Binder design against a response regulatory domain-containing protein

The target is a response regulatory domain-containing protein from Burkholderiales.

Target sequence: MDKSTLPGAEPALDPYWLNATTGGVGVDAPEPDHQGASPSQRQAQVLLVEDNHINQVVALEFLALMGVHARLAKNGLEALVACAEAAPDLVLMDIQMPGMDGLECARRLRAQQREGKLPPFPILALTAHALDADVAASLDAGMDEHLTKPLDFVALRTRLQRWLKLPPAN

Starting binder: GVEEEFDAALAYQYRLFREFKRVLESGSPSQARDLAAVSQLFKANHVRLEILDRERQRERRRRGGPQ

In silico complex, binder last:
């Protein structure tokens, strides 16, 4: 598996090279028991919803550097399934995705929360541009905050610290 | 070519991830400043990677490359 510089028919980047070589504290697979645990007793669980491979790699590595366990959903449908399987502590939601976009996905998650099927975890929008219309649309869909892409490590850490207790660096 | 430029930018991204880790683990009084500096370099390189990725995929389609 050490041929990361010459990809074939796969996506442009191979995410395993980043996790294997620069990798954080955990894997991006879901952990099933996130609810009810004290933040000081378990690792924060984030669901990343992102269809672009380069953006996936960046976000997953930044989260790993912060000691956050991350799961990946490549589209809105996968995100709905992932939340139903195990509710995350927070969702990072790319707005611009093909198929079910992040706005529609957020609306469906909020509906499930209103119905009592999911806990009220925050949803933070990831946007390509911080235009007023994009921010307004994310708030109308029920998202709590927004971050612009490309992700800034310090900005991401600051926003996550508002909602999660992050471990100190080693 | 664009493939070589992409590979170089990707290798640089690896180095920046390692630099993030080094700064986080240092405990230095300048940690916040150093993280901001590395973050700016990373952000610029990320934009470069996105541009190069689009260009290399376009070239691959024109030359009958993998789909």
């Amino acid at each position: 598996m050490d041929k990361s510089t010459l990809p074939g028919a796969e996506p442009a980047l191979d995410p395993y090279w980043l996790n294997a070589t620069t990798g954080g504290v955990g894997v991006d697979a879901p952990e099933p028991d996130h609810q009810g645990a004290s933040p000081s007793q378990r690792q924060a669980q984030v669901l990343l919803v992102e269809d672009n491979h380069i953006n996936q790699v960046v976000a997953l590595e930044f989260l790993a550097l912060m000691g956050v366990h991350a799961r990946l959903a490549k589209n809105g449908l996968e995100a709905l399934v992932a939340c139903a399987e195990a509710a995350p502590d927070l969702v990072l939601m790319d707005i611009q995705m093909p198929g079910m976009d992040g706005l529609e996905c957020a609306r469906r998650l909020r509906a499930q929360q209103r119905e009592g099927k999911l806990p009220p975890f925050p949803i933070l929008a990831l946007t390509a541009h911080a235009l007023d219309a994009d921010v307004a649309a994310s708030l109308d869909a029920g998202m709590d905050e927004h971050l612009t892409k490309p992700l800034d490590f310090v900005a991401l850490r600051t926003r996550l610290q508002r909602w999660l207790k992050l471990p100190p660096a080693n | 070519g664009v493939e070589e430029e992409f590979d170089a930018a990707l290798a640089y991204q690896y180095r920046l991830f390692r630099e993030f880790k080094r700064v986080l683990e240092s405990g230095s009084p300048s940690q916040a400043r150093d993280l901001a500096a590395v973050s700016q370099l990373f952000k610029a390189n990320h934009v470069r990677l996105e541009i190069l990725d689009r260009e290399r995929q376009r070239e691959r389609r024109r030359r009958g490359g993998p789909q």

All structures and binding outcomes here are computational predictions, and none has been measured.

What does p.Ser39Leu do in the binder's second helix, where serine hydrogen-bonds to target Asp152? The modelled interaction gets weaker, so the starting binder remains the running best. This design cannot be placed reliably on the target. Leucine has no hydroxyl to offer the aspartate, which may explain the loss.

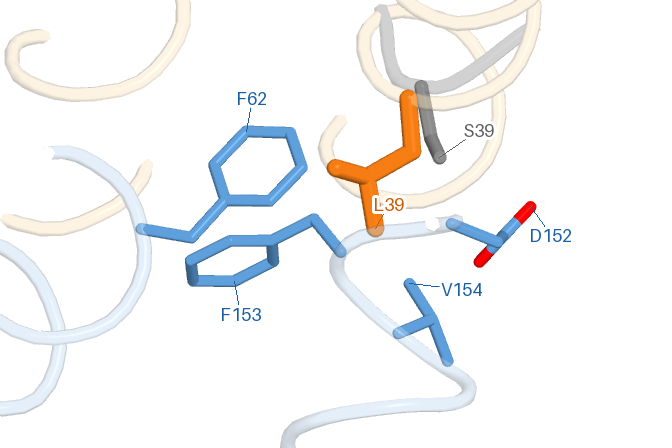
Binder p.Ser39Leu is laid onto the earlier pose, with the old side chain gray, the new one orange, and target Phe62, Asp152, Phe153 and Val154 blue. Each close-up shows one of several predicted models, with close polar atoms joined by dashes; a bond that most other predictions lack is treated as absent in the text.

Binder Leu10, in the first helix, only grazes target Trp17, so what follows from p.Leu10Ala? Predicted binding weakens, and leucine stays. The binder's placement becomes uncertain, which so faint a contact does not readily explain.

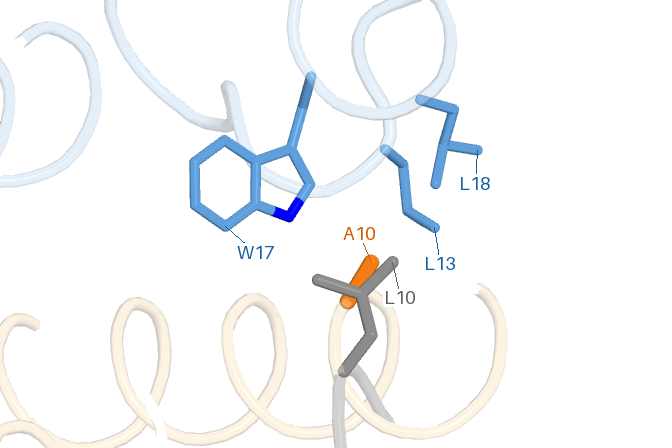
Binder p.Leu10Ala appears beside target Leu13, Trp17 and Leu18.

How does p.Phe20Leu fare in the first helix, where the binder's ring rests against target Phe62, Leu65 and Phe153? The modelled interaction gets stronger, and this design becomes the running best. Leucine meets the same residues while the binder shifts position. A smaller hydrophobic side chain may settle more comfortably into this nonpolar patch.

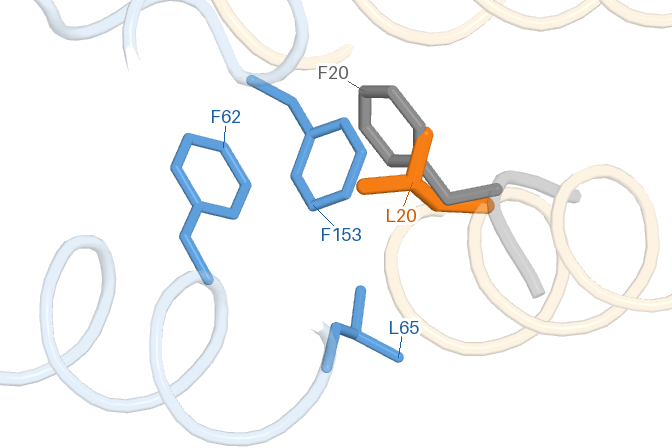
Binder p.Phe20Leu is shown with target Phe62, Leu65 and Phe153.

What happens with p.Glu50Leu, which replaces a second-helix glutamate that just brushes target Ile54 and Asn55? The modelled interaction becomes much stronger, and the substitution joins Leu20 in the running best. Leucine lies against target Ile54, probably covering its hydrophobic surface better than a charged side chain can.

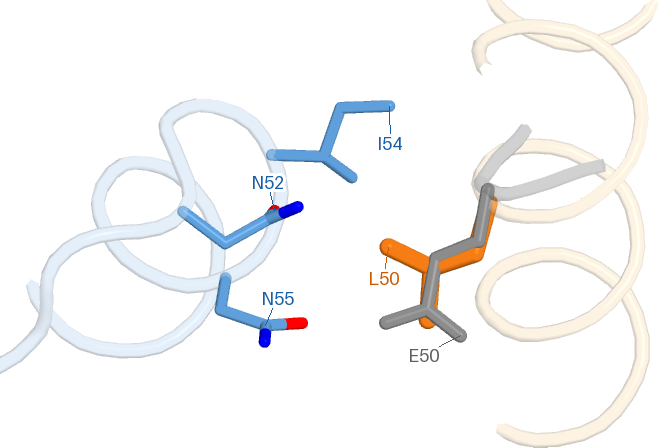
Binder p.Glu50Leu appears with target Asn52, Ile54 and Asn55.

Does p.Pro29Glu matter, in a binder loop where proline has no lasting contact with the target? Predicted binding is about the same, and the substitution is not kept. Glutamate finds no steady partner either, consistent with a position outside the interface.

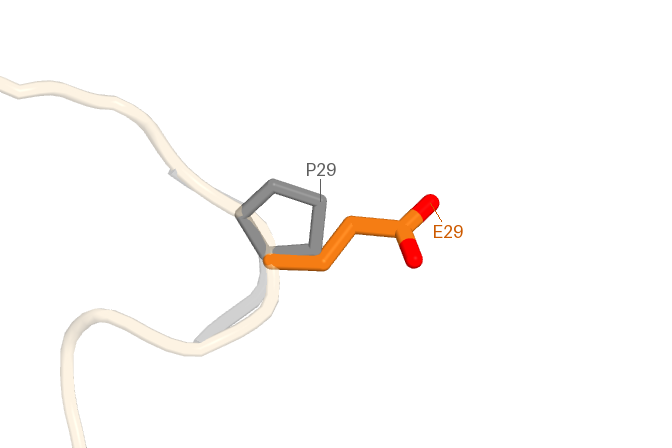
Binder p.Pro29Glu is overlaid in the new pose, with no target residue near enough to draw.

Binder His46, in the second helix, hydrogen-bonds to target Asn55 and touches Val58 and Pro150, so what does p.His46Ile do? It weakens the modelled interaction, and histidine stays. Isoleucine still meets Val58 and Pro150 but loses Asn55. Binder Gln40 also loses its hydrogen bond to target Asp152, while binder Lys43 gains contact with that aspartate. The missing hydrogen bonds may contribute to the decline.

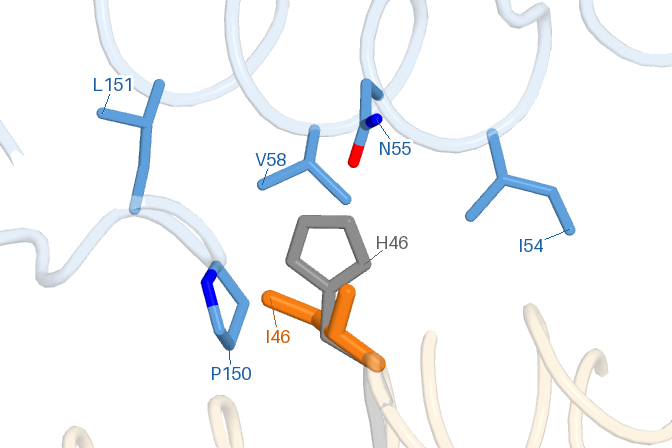
Binder p.His46Ile is overlaid in the new pose near target Asn55, Val58 and Pro150.

What comes of p.Asp53Glu, farther along the second helix, where aspartate lies against target Ile54? The modelled interaction holds roughly steady, leaving the running best as it is. Glutamate keeps both the contact and the charge, and its extra length seems tolerated.

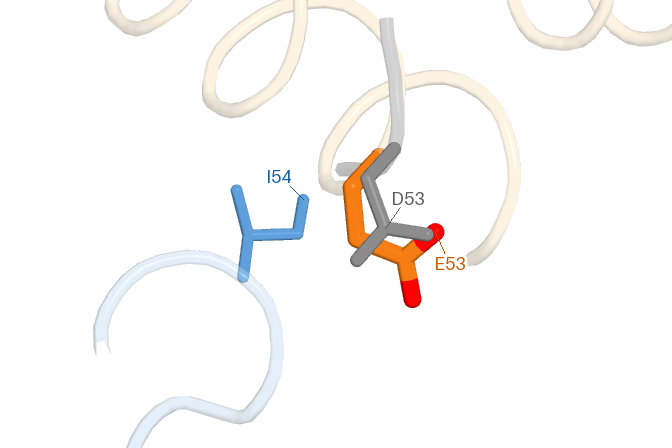
Binder p.Asp53Glu is shown beside target Ile54.

And if p.Asp53Tyr replaces that same aspartate next to target Ile54? Predicted binding gets weaker, so aspartate remains. Tyrosine also touches Ile54, and the contacts do not explain the difference. The position may suit an acidic group better than a bulky ring.

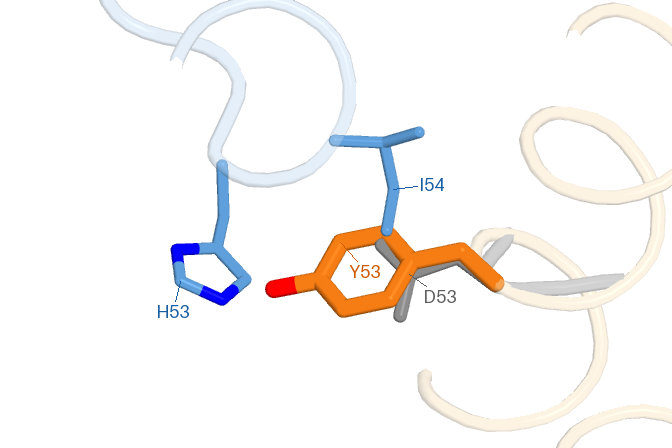
Binder p.Asp53Tyr is overlaid in the new pose near target His53 and Ile54.

How does the second helix take p.Val47Trp, where valine rests on target Pro150? There is little change in the modelled interaction, and valine is retained. Tryptophan still meets Pro150 as the binder moves, suggesting that extra bulk is accommodated without benefit.

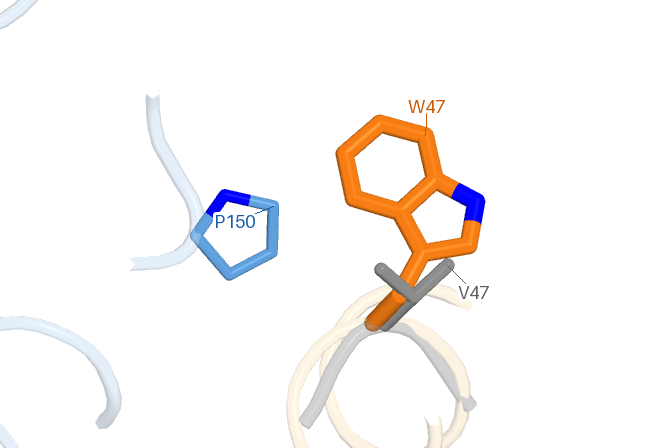
Binder p.Val47Trp is overlaid in the new pose beside target Pro150.

With binder Leu50 lying against target Ile54, what does p.Leu50Gln bring? The modelled interaction weakens, and the running best keeps leucine. Glutamine trades the Ile54 contact for a hydrogen bond to target Asn55. Like the original glutamate, it is probably too polar to replace leucine's hydrophobic packing.

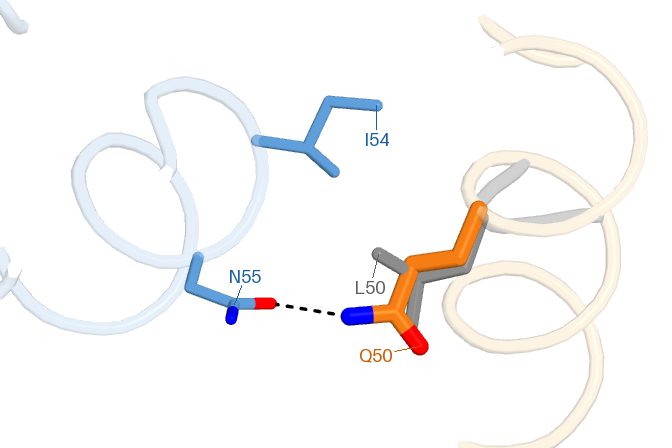
Binder p.Leu50Gln is overlaid in the new pose with target Ile54 and Asn55.

What is the effect of p.Leu24Lys in the first helix, where leucine nestles against target Leu65, Phe153 and Ala169? Predicted binding becomes much weaker, and the design is set aside. No dependable bound arrangement emerges. A likely cause is the cost of taking lysine's charge out of water and placing it among nonpolar side chains.

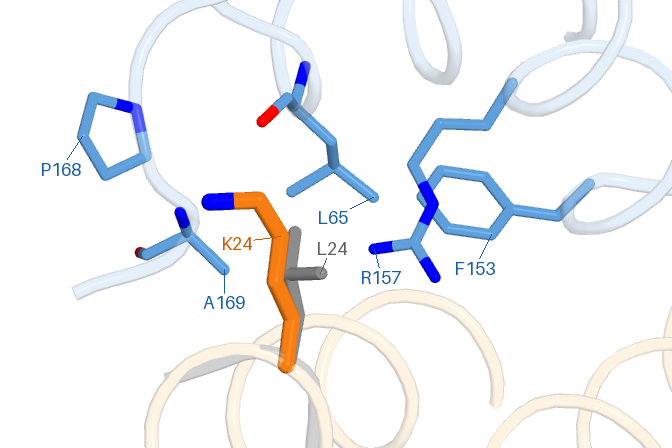
Binder p.Leu24Lys is laid onto the earlier pose near target Leu65, Phe153 and Ala169.

Back at binder His46, with its hydrogen bond to target Asn55 and contacts with Val58 and Pro150, how does p.His46Trp compare? The modelled interaction is far weaker, so histidine stays. Tryptophan preserves those interactions and also reaches target Phe62 and Leu151, but binder Gln40 again loses its bond to target Asp152. The larger ring may disturb the surrounding fit. Together with the isoleucine design, this suggests that both size and polarity matter here.

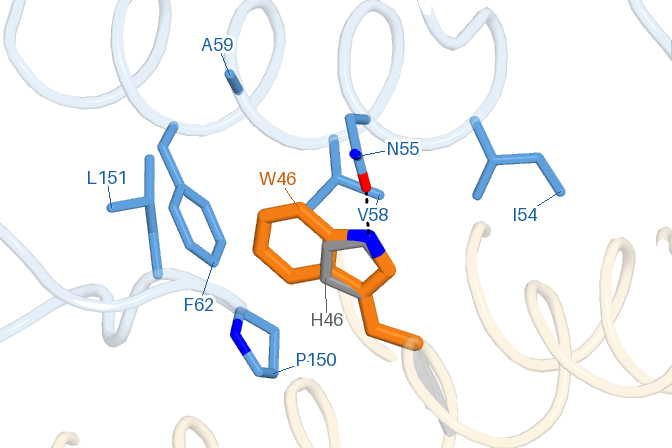
Binder p.His46Trp is overlaid in the new pose among target Asn55, Val58, Phe62, Pro150 and Leu151.

What if p.Leu50Tyr puts a ring in place of the binder leucine touching target Ile54? The result is a weaker modelled interaction, and leucine is kept. Tyrosine meets target Asn52 instead, and neighboring binder Leu49 loses its own contact with Ile54. Of the residues tried at position 50, only leucine sits firmly against Ile54, which probably accounts for its advantage.

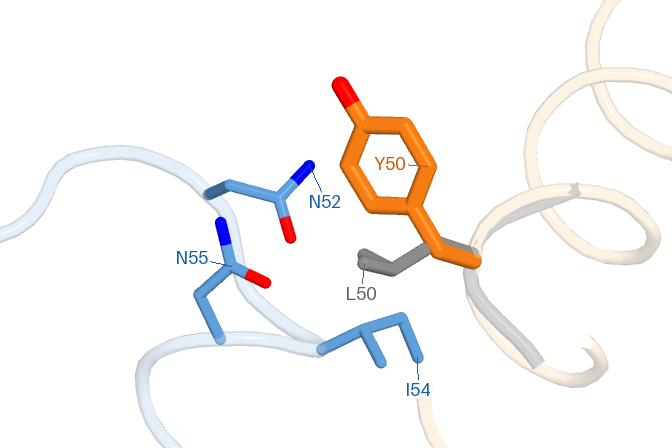
Binder p.Leu50Tyr is overlaid in the new pose with target Asn52, Ile54 and Asn55.

Binder Leu35, in the second helix, skims target Phe153, Val154 and Arg157, so what does p.Leu35Arg change? Predicted binding stays about level, and the substitution is not carried forward. Arginine makes no stable contact, and the binder repositions. Its Phe6, Gln13 and Tyr14 now meet target Thr21, Trp17 and Leu13, respectively. Meanwhile its Leu24 leaves target Leu65 and Ala169, and its Gln40 loses the bond to target Asp152. These gains and losses may cancel.

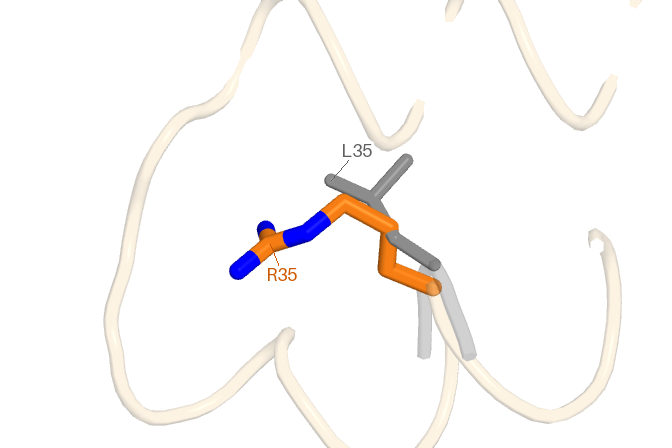
Binder p.Leu35Arg is overlaid in the new pose, with no target residue close enough to show.

How does p.Leu49Tyr turn out, at another second-helix leucine resting against target Ile54? The modelled interaction weakens sharply, and leucine remains. The design has no reliable placement from which to read contacts, though tyrosine may be too long and rigid for this spot.

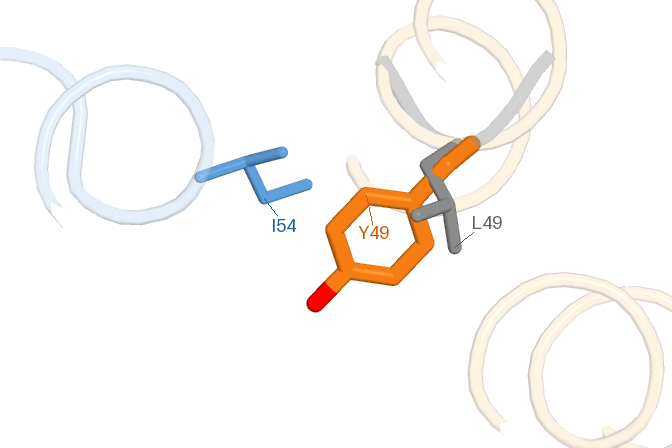
Binder p.Leu49Tyr is laid onto the earlier pose beside target Ile54.

What does p.Phe42Ile do in the second helix, where phenylalanine contacts target Val58 and Phe62? It makes the modelled interaction stronger and enters the running best. Isoleucine keeps only the Phe62 contact, while Phe17 in the binder's first helix gains contact with target Val57 and Val58. Trimming one side chain may let the other helix sit more snugly.

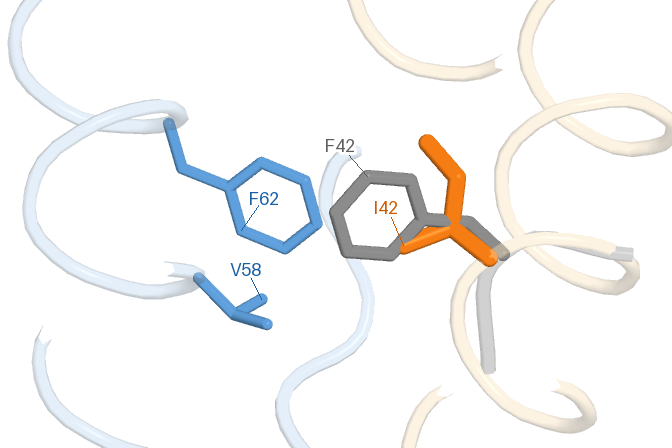
Binder p.Phe42Ile is overlaid in the new pose with target Val58 and Phe62.

Where second-helix Gln40 hydrogen-bonds to target Asp152, what follows from p.Gln40Glu? The modelled interaction is essentially unchanged, and glutamine stays. Glutamate puts a negative charge near the aspartate in place of the bond, while binder Lys43 gains contact with target Leu151 and Asp152. The lysine's positive charge may offset the repulsion.

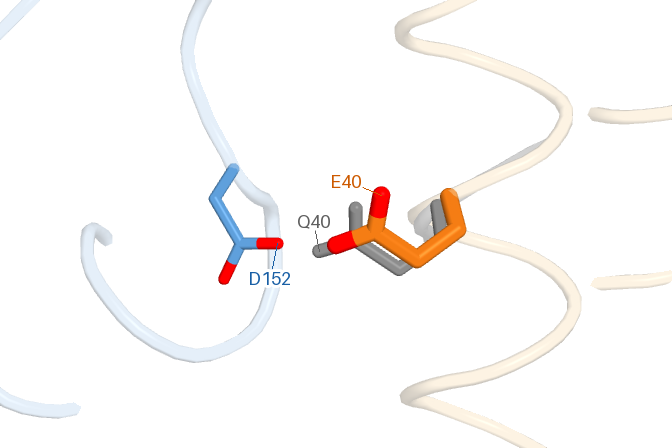
Binder p.Gln40Glu appears beside target Asp152.

The best design overall carries p.Phe20Leu, p.Phe42Ile and p.Glu50Leu. Its modelled interaction is much stronger than the starting binder's, and its interface is predicted with confidence.

Final binder: GVEEEFDAALAYQYRLFRELKRVLESGSPSQARDLAAVSQLIKANHVRLLILDRERQRERRRRGGPQ

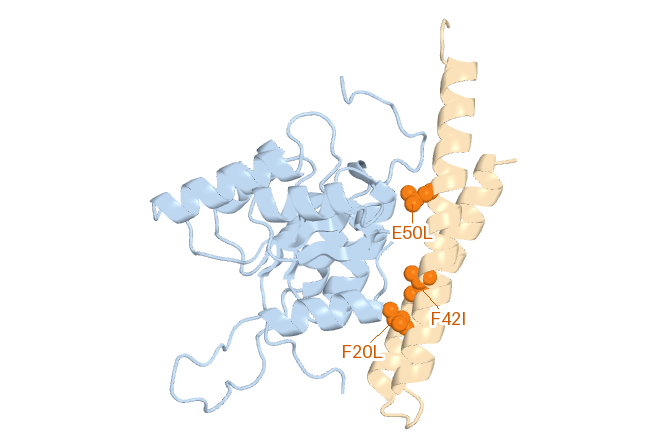
The whole final complex shows the target in pale blue and the binder in pale orange, with side chains that differ from the start as orange spheres.

For this target, the predictions favor medium-sized aliphatic side chains on two hydrophobic areas. Binder Leu20, Leu24 and Ile42 together cover target Phe62, Leu65 and Phe153, while binder Leu49 and Leu50 lie against target Ile54. Binder Phe17 adds contact with target Val57, Val58 and Glu61, although no substitution tests it.

They also favor particular polar partners: binder Ser39, which hydrogen-bonds to target Asp152 and the backbone of Phe153, and binder His46, which bonds to target Asn55. Either acidic residue serves at binder position 53, and the substitutions tried at 29, 35, 40 and 47 make little predicted difference.

The predictions argue against a charge like lysine's at binder position 24, a polar side chain at 50, leucine at 39, isoleucine at 46 and alanine at 10. The aromatic residues tried at 20, 42, 49, 50 and 53, and tryptophan at 46, all give weaker predicted binding than the smaller residues retained, so a good fit appears to matter more than added bulk.